# Changing a nanobody against the molecular chaperone Hsp20

Hsp20 target: MIRELGRSLGNTVMETVGRAASRVQERRPLPVDLLESEDAFLAVFDAPGATSSDVQVRFDDDAVEVRIDRFRDFYEGFEMLVPGRGLSLDGRVSLPEDAAVDPDEADATLRRNGTLEVRIPKDGDESEMHVEAESTDIEDIEESTETTEDTDAPEA

Starting nanobody (VHH): QVQLQESGGGLVAAGGSLRLSCAASGNTSHINVMGWYRQAPGKERELVASITSGGSTNYADSVKGRFTISRDNAKNTVYLAMASLKPEDTAVYYCAATKFLPLSDGPLPEGTYEYWGQGTQVTVSS

The two are predicted to dock like this:
């Protein structure tokens, strides 16, 4: 009938607008704030509608990158008219050029309010004093008293 | 840029074994996940196995118990030990790697892998 034809055309228009909106969202980088404290940087990304299994994080080129691959839930008894939410989202923020960081000790927390907090520790004085000592697994041995594996380690 | 170089493919009789290697070169810092994909003629590419820098592994069901993935982080090299090979294992095997790490366990989506090798042919004769 005429009503069915009009409804079909309206659904097609809404679906087309929805897909256009989702592509716009997917092309725009996730908003991010970058904060700094004495011992760390904190990157706070918008991560709307994501669970931990949707999120991937990397560090490269002194930048934090986030990818979100989220899914639409199934809502029983409902039909999709406007598929307007982007599903593949990403964001990036560069750390300051001179930042001395330890990305291997970074952590990420996905908050219930839909923000992803990525904390990147700075190399600390203790840490920096002694990572080449650390690289030999003897980090605290800057003191000469420790004397090498001079094993006369008495305990044995 | 990261370049991946596979080796170890070839022709083998059913029931035989092969060991694939893939070495990463270039900007290899923080390669968090490495793995192997395969593509048989007329089929879609599929994950075979993956391994994180921390040692967590994922395997396709079709290869569990027969294939073993391992990794040398110092050399940025991943290995696939393939045993009890079957004709259906015949495919081009691709090495793949990414600097992304998921926040939870499980295999990464294929699109997350940033770097791909050119592939090495494995042919299992019946």
């Amino acid at each position: 009938m005429i009503r069915e034809l009009g409804r079909s055309l309206g659904n097609t228009v809404m679906e087309t607008v929805g897909r256009a909106a989702s592509r716009v969202q997917e092309r725009r980088p996730l908003p991010v704030d970058l904060l700094e404290s004495e011992d760390a940087f904190l990157a706070v990304f918008d991560a709307p509608g994501a669970t931990s299994s949707d999120v991937q994080v990397r560090f490269d080129d002194d930048a934090v990158e986030v990818r979100i691959d989220r899914f639409r839930d199934f809502y029983e008894g409902f039909e999709m008219l406007v598929p307007g939410r982007g599903l593949s989202l990403d964001g990036r923020v560069s750390l300051p050029e001179d930042a001395a960081v330890d990305p291997d000790e970074a952590d990420a927390t996905l908050r219930r309010n839909g923000t992803l907090e990525v904390r990147i520790p700075k190399d600390g004085d203790e840490s920096e004093m002694h990572v080449e000592a650390e690289s030999t697994d003897i980090e605290d041995i800057e003191e000469s008293t420790e004397t090498t594996e001079d094993t006369d380690a008495p305990e044995a | 840029q990261v370049q991946l170089q596979e080796s170890g493919g070839g022709l083998v009789a059913a029931g035989g074994s092969l060991r694939l290697s893939c070495a990463a070169s270039g900007n290899t810092s923080h390669i968090n996940v490495m793995g192997w994909y395969r593509q048989a003629p007329g089929k879609e590419r599929e994950l075979v196995a993956s391994i994180t820098s921390g040692g967590s592994t994922n395997y396709a069901d079709s290869v569990k118990g027969r294939f073993t993935i391992s990794r040398d982080n110092a050399k940025n090299t991943v290995y696939l030990a393939m045993a009890s090979l079957k004709p259906e294992d015949t495919a081009v095997y691709y090495c793949a790697a990414t600097k992304f790490l998921p926040l939870s366990d499980g295999p990464l989506p294929e699109g997350t892998y940033e770097y791909w090798g050119q592939g090495t042919q494995v042919t299992v004769s019946s």

Numbering runs sequentially along each chain, with no antibody scheme. The site centers on the target strand from V55 to D60, flanked by helical S52 and S53 and a second strand carrying E65 to R67.

The binder lays CDR3 along this site. Its L101 and L103 form backbone hydrogen bonds with target V57 and V55, while its F100 spans both strands. Binder K99 and E114 form salt bridges with target D60 and R58, respectively.

All structures and outcomes here are computed, and none has been confirmed by experiment.

## P102→F

With P102→F, affinity for the target is expected to decrease. The proline only grazes target V55 and Q56, and the variant cannot be placed reliably. The loop may miss proline's rigidity or lack room for an aromatic ring. The starting design remains the running best.

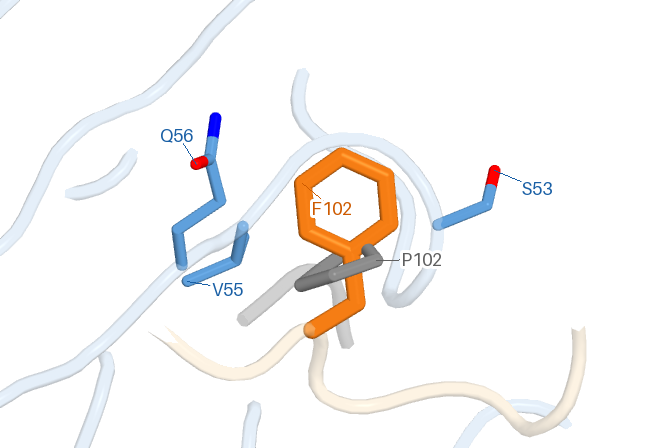
P102→F near target S53, V55 and Q56, with the old side chain gray, the new one orange and target residues blue. Here and below, any dashes link polar atoms that lie close in one sampled model; the text counts only contacts that most of the models share.

## L108→Y

The predicted affinity of the L108→Y variant comes out about even with the running best. Leucine brushes target Q56, whereas tyrosine finds no lasting partner. Binder P102 now rests against target Q56, and binder T112 gains a backbone hydrogen bond to target R67, without evident net benefit. The change is not kept.

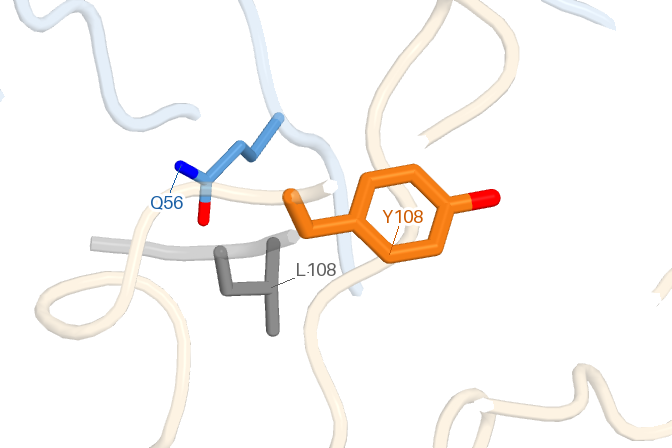
L108→Y beside target Q56.

## F100→P and L103→V

Given F100→P and L103→V, modelled binding drops. Binder F100 covers target Q56, V57, R58, E65 and R67, while binder L103 nestles among target S52, V55, V57 and A108. The variant has no dependable pose. Both replacements offer less hydrophobic surface, and proline also restricts the backbone, so either could be responsible.

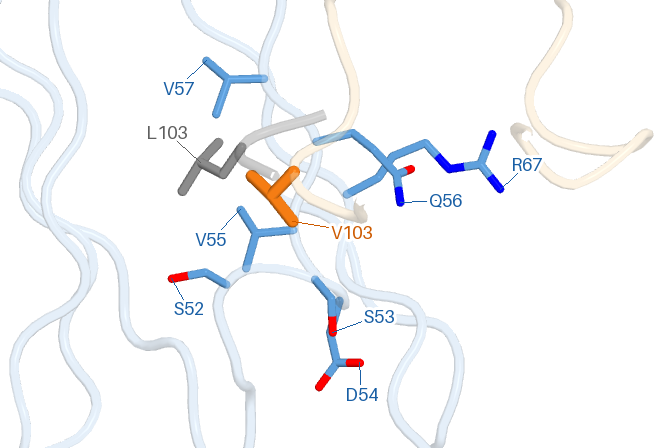
L103→V near target S52, V55 and V57, with the variant laid onto the earlier pose.

## F100→G and L101→E

Combining F100→G with L101→E is predicted to be unfavorable for binding. Glycine removes the ring spanning the two target strands. Glutamate could in principle keep the backbone bond to target V57, but it brings a charge that is costly to shield from water. No clear binding mode emerges, and the two effects cannot be separated.

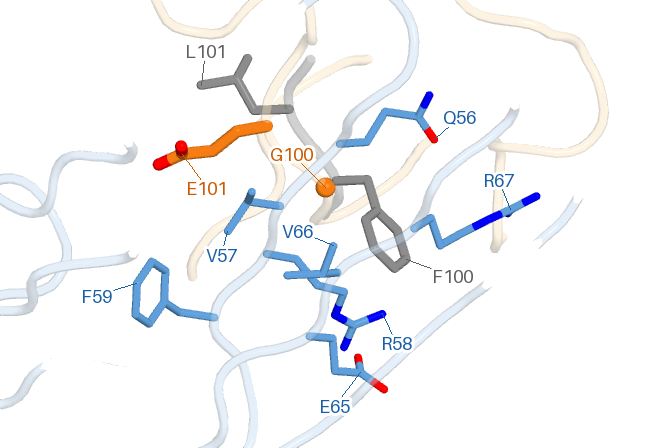
F100→G and L101→E overlaid on the earlier pose, near target Q56 to F59 and E65 to R67.

## L103→V and E114→T

The computed outcome of L103→V with E114→T is a loss of binding. Valine has less reach toward target V55, V57 and A108, and threonine cannot replace the salt bridge to target R58. Either could explain why the variant finds no convincing placement.

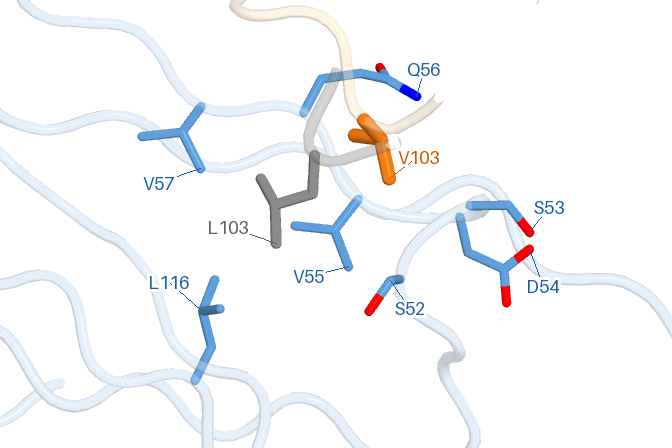
L103→V overlaid on the earlier pose, near target V55, V57 and L116.

## F100→W and P102→L

Predicted binding with F100→W and P102→L improves. Tryptophan keeps all of phenylalanine's partners and adds target V66. Leucine settles against target S53, where proline merely skimmed V55 and Q56, and binder S104 gains a backbone-to-backbone hydrogen bond with target S52.

The larger ring plausibly covers the strands better, while losing proline may let the loop approach the helix. Neither change can take the credit alone, and both enter the running best.

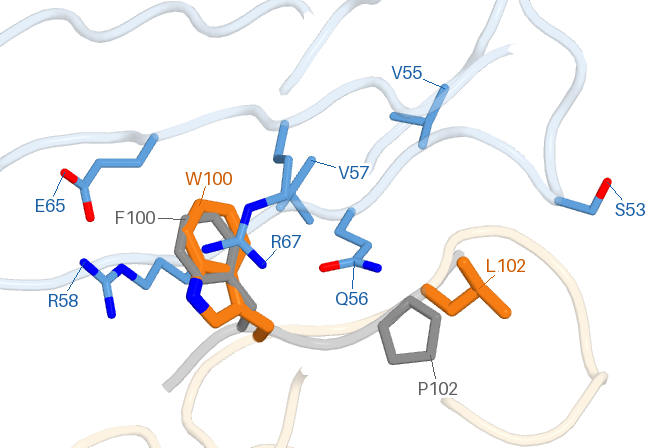
F100→W and P102→L with target S53, Q56, R58, E65 and R67.

## S104→Y and P109→S

With S104→Y and P109→S, affinity is expected to decrease. Tyrosine still touches target S53 but loses serine's packing and backbone bond with target S52. Position 109 gives up a faint contact with target Q56. Binder L102 also moves from target S53 to Q56, and binder L103 reaches target L116, which apparently does not compensate.

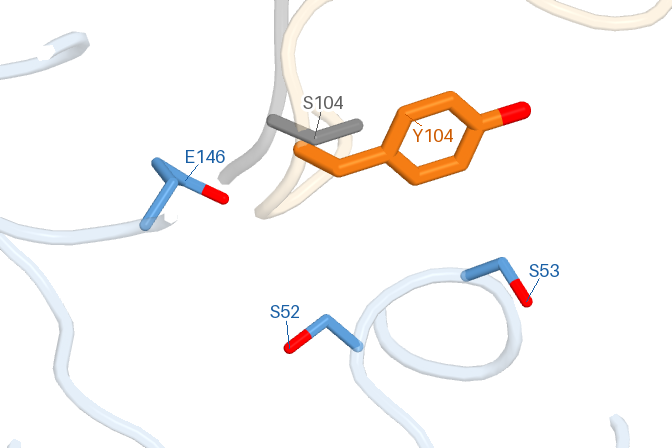
S104→Y near target S52, S53 and E146, with the old binder laid onto the new pose.

## N27→H, L102→V, S104→I and T112→N

The modelled affinity of the variant carrying N27→H, L102→V, S104→I and T112→N comes out far behind the running best. Binder N27, in CDR1, only brushes target D60, as binder T112 does target Q56 and R67. Binder L102 and S104 sit against the target helix, where β-branched replacements may fit poorly. With four changes and no trustworthy pose, that remains a guess.

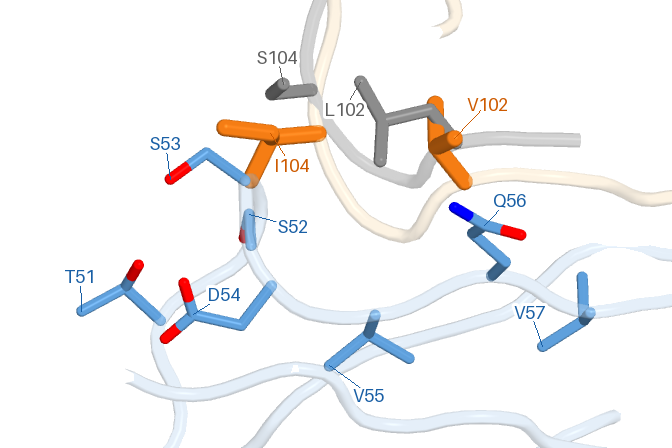
S104→I and L102→V overlaid on the earlier pose, along target T51 to V57.

## S104→Y

Given S104→Y alone, predicted binding drops sharply. The backbone bond to target S52 disappears again, binder L102 again trades target S53 for Q56, and binder L103 loses target V57. The bulky ring seems to displace the neighboring loop, showing how a side chain can cost a backbone bond. The loss is milder alongside P109→S, but both designs argue for serine at 104.

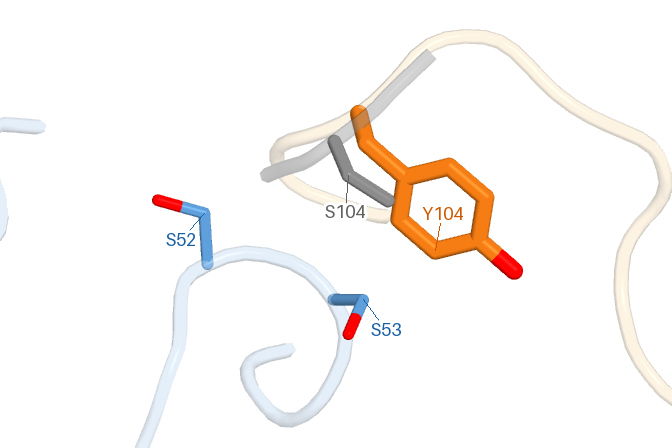
S104→Y beside target S52 and S53.

## N27→V, L102→F, L103→F and T112→P

Together, N27→V, L102→F, L103→F and T112→P are computed to be strongly unfavorable for binding. Positions 27 and 112 have only marginal contacts beforehand, but the leucines lie against the target helix and the patch around target V55, V57 and A108. Two rigid rings may crowd that space, or proline may distort CDR3. The pose is too uncertain to tell.

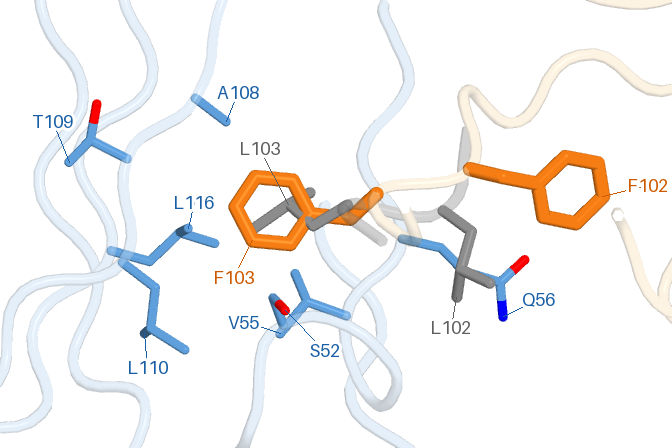
L103→F and L102→F near target S52, V55, A108 and L116.

## K99→Y and L102→F

The predicted outcome of K99→Y with L102→F is a large loss of binding. Lysine lies against target R58 and pairs with D60, a salt bridge tyrosine cannot make. Phenylalanine replaces the leucine on target S53. Like the earlier designs containing F102, this one has no reliable pose, so both changes are suspect.

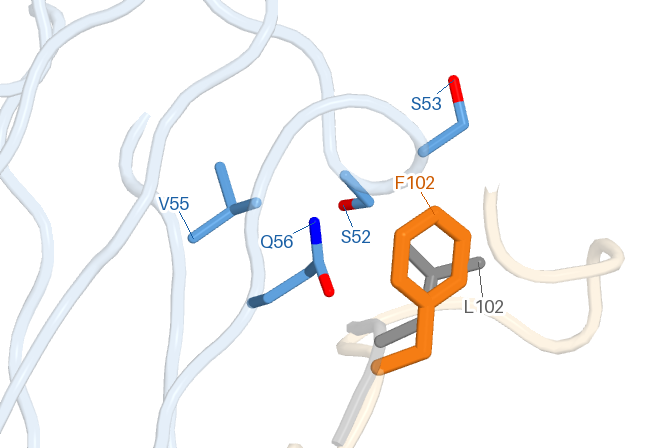
L102→F near target S52, S53, V55 and Q56.

## H30→G

Modelled binding with H30→G improves. This CDR1 histidine leans on target P103 and hydrogen-bonds to target D104. Glycine gives up the packing and bonds to D104 through its backbone. Its small size and flexibility may allow a less strained approach to that target loop. G30 joins the running best.

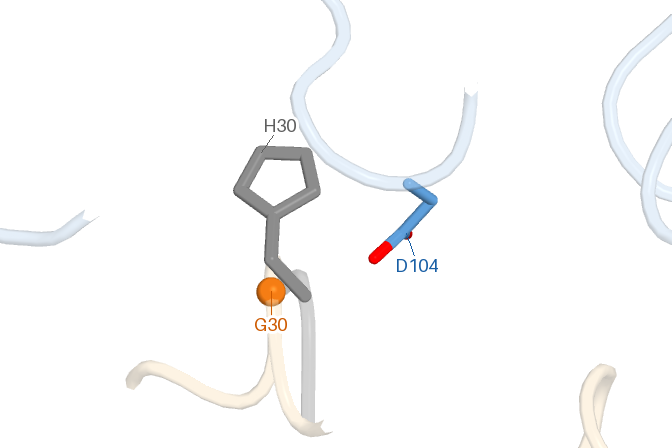
H30→G near target D104, with the old binder laid onto the new pose.

## L108→R

With L108→R, affinity is expected to fall steeply. Leucine's light touch on target Q56 is lost, arginine finds no stable partner, and the binder shifts position. Repulsion from target R58 or R67 is conceivable, but the contacts do not explain a loss this large.

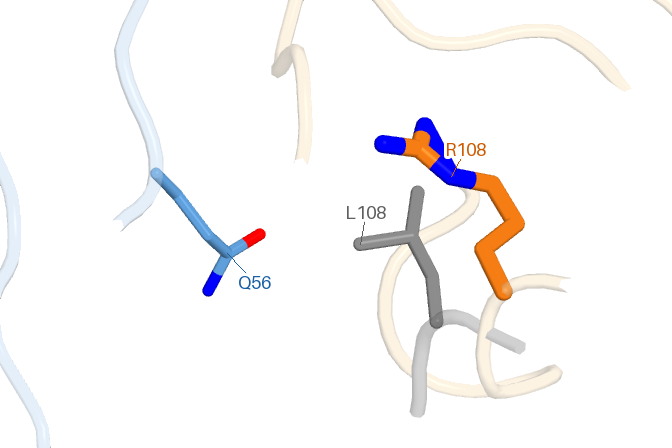
L108→R beside target Q56.

## L101→I

The computed affinity of the L101→I variant comes out roughly level with the running best. Both residues make the same backbone bond with target V57, suggesting that the main chain matters more here than the exact hydrophobic shape. L101 stays.

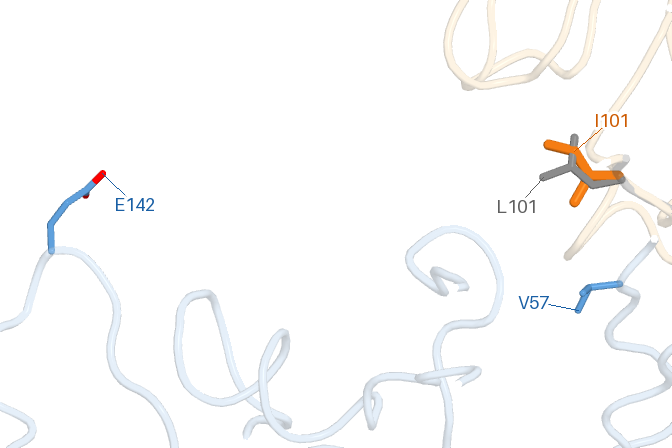
L101→I with target V57 and E142.

## T112→S

Given T112→S, predicted binding rises. Threonine hardly reaches target Q56, whereas serine hydrogen-bonds to it, and binder L108 now packs against the same glutamine. Removing the methyl group probably lets the hydroxyl orient better. S112 is carried forward.

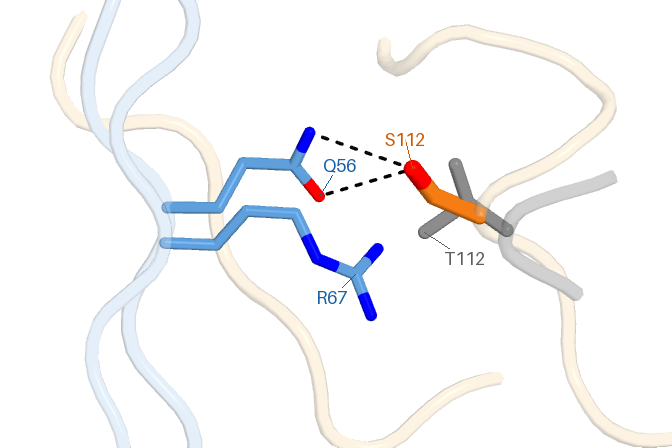
T112→S near target Q56 and R67.

## L108→G and E114→R

Pairing L108→G with E114→R is predicted to be highly unfavorable for binding. Glycine removes the side chain resting on target Q56, and arginine puts a positive charge where glutamate paired with target R58. Repulsion is a reasonable explanation, although the variant has no credible pose and neither change is tested alone.

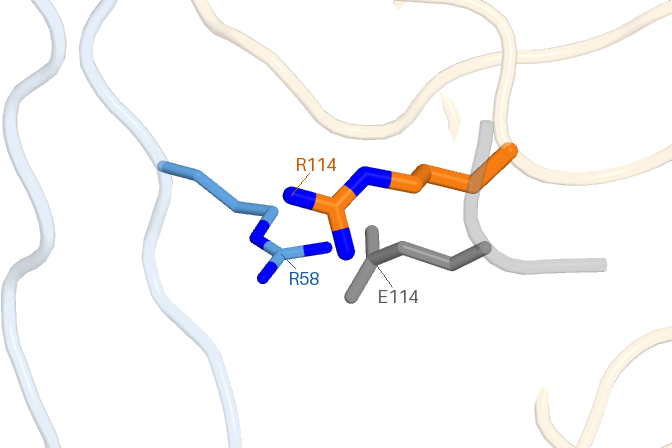
E114→R beside target R58.

## S56→T, T98→S, K99→R and G111→S

The modelled outcome of S56→T, T98→S, K99→R and G111→S is a gain in binding. Binder positions 56 (in CDR2), 98 and 111 make no persistent target contact before or after. Arginine retains lysine's packing on target R58 and D60 and its salt bridge to D60, while binder E114 ends up near the like charge of D60.

Arginine may pair with the carboxylate more effectively, or the other changes may shape the loops, but the contacts do not settle it. All four are kept.

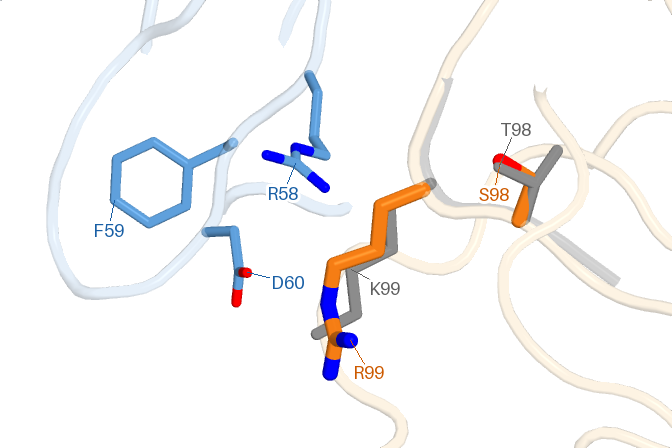
K99→R and T98→S near target R58, F59 and D60.

## The overall best design

The best design carries H30→G, S56→T, T98→S, K99→R, F100→W, P102→L, G111→S and T112→S. Its predicted binding is far better than the starting design's, and its interface is modelled with confidence.

Final sequence: QVQLQESGGGLVAAGGSLRLSCAASGNTSGINVMGWYRQAPGKERELVASITSGGTTNYADSVKGRFTISRDNAKNTVYLAMASLKPEDTAVYYCAASRWLLLSDGPLPESSYEYWGQGTQVTVSS

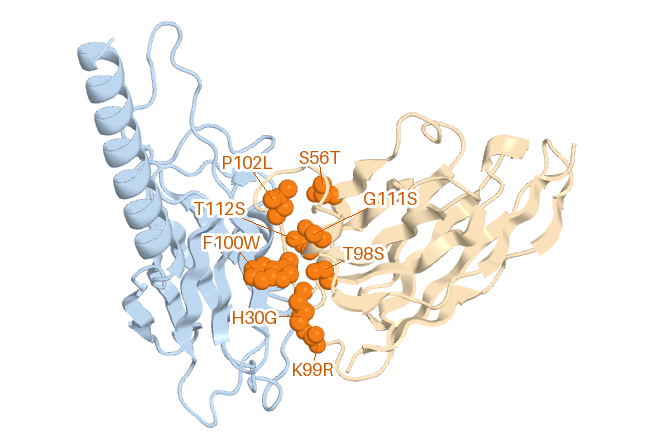
The final complex, with the target pale blue, the binder pale orange and side chains that differ from the start as orange spheres.

## What this target wants from a binder

The predictions favor a CDR3 whose backbone at 101, 103 and 104 pairs with target V57, V55 and S52. Around those bonds they favor a broad aromatic at 100, leucine at 102 and 103, and a small serine at 104. Either leucine or isoleucine serves at 101.

At the edges, they favor a positive residue at 99 for target D60 and a negative one at 114 for target R58. Binder S112 bonds to target Q56 and R67, binder L108 covers target Q56, and binder G30 offers its backbone to target D104.

The clearest changes to avoid are phenylalanine at 102, tyrosine at 104 and arginine at 108, each of which lowers predicted binding on its own. Removing the ring at 100, resizing 103, and losing the complementary charge at 99 or 114 also look unfavorable, though that evidence comes only from combined changes.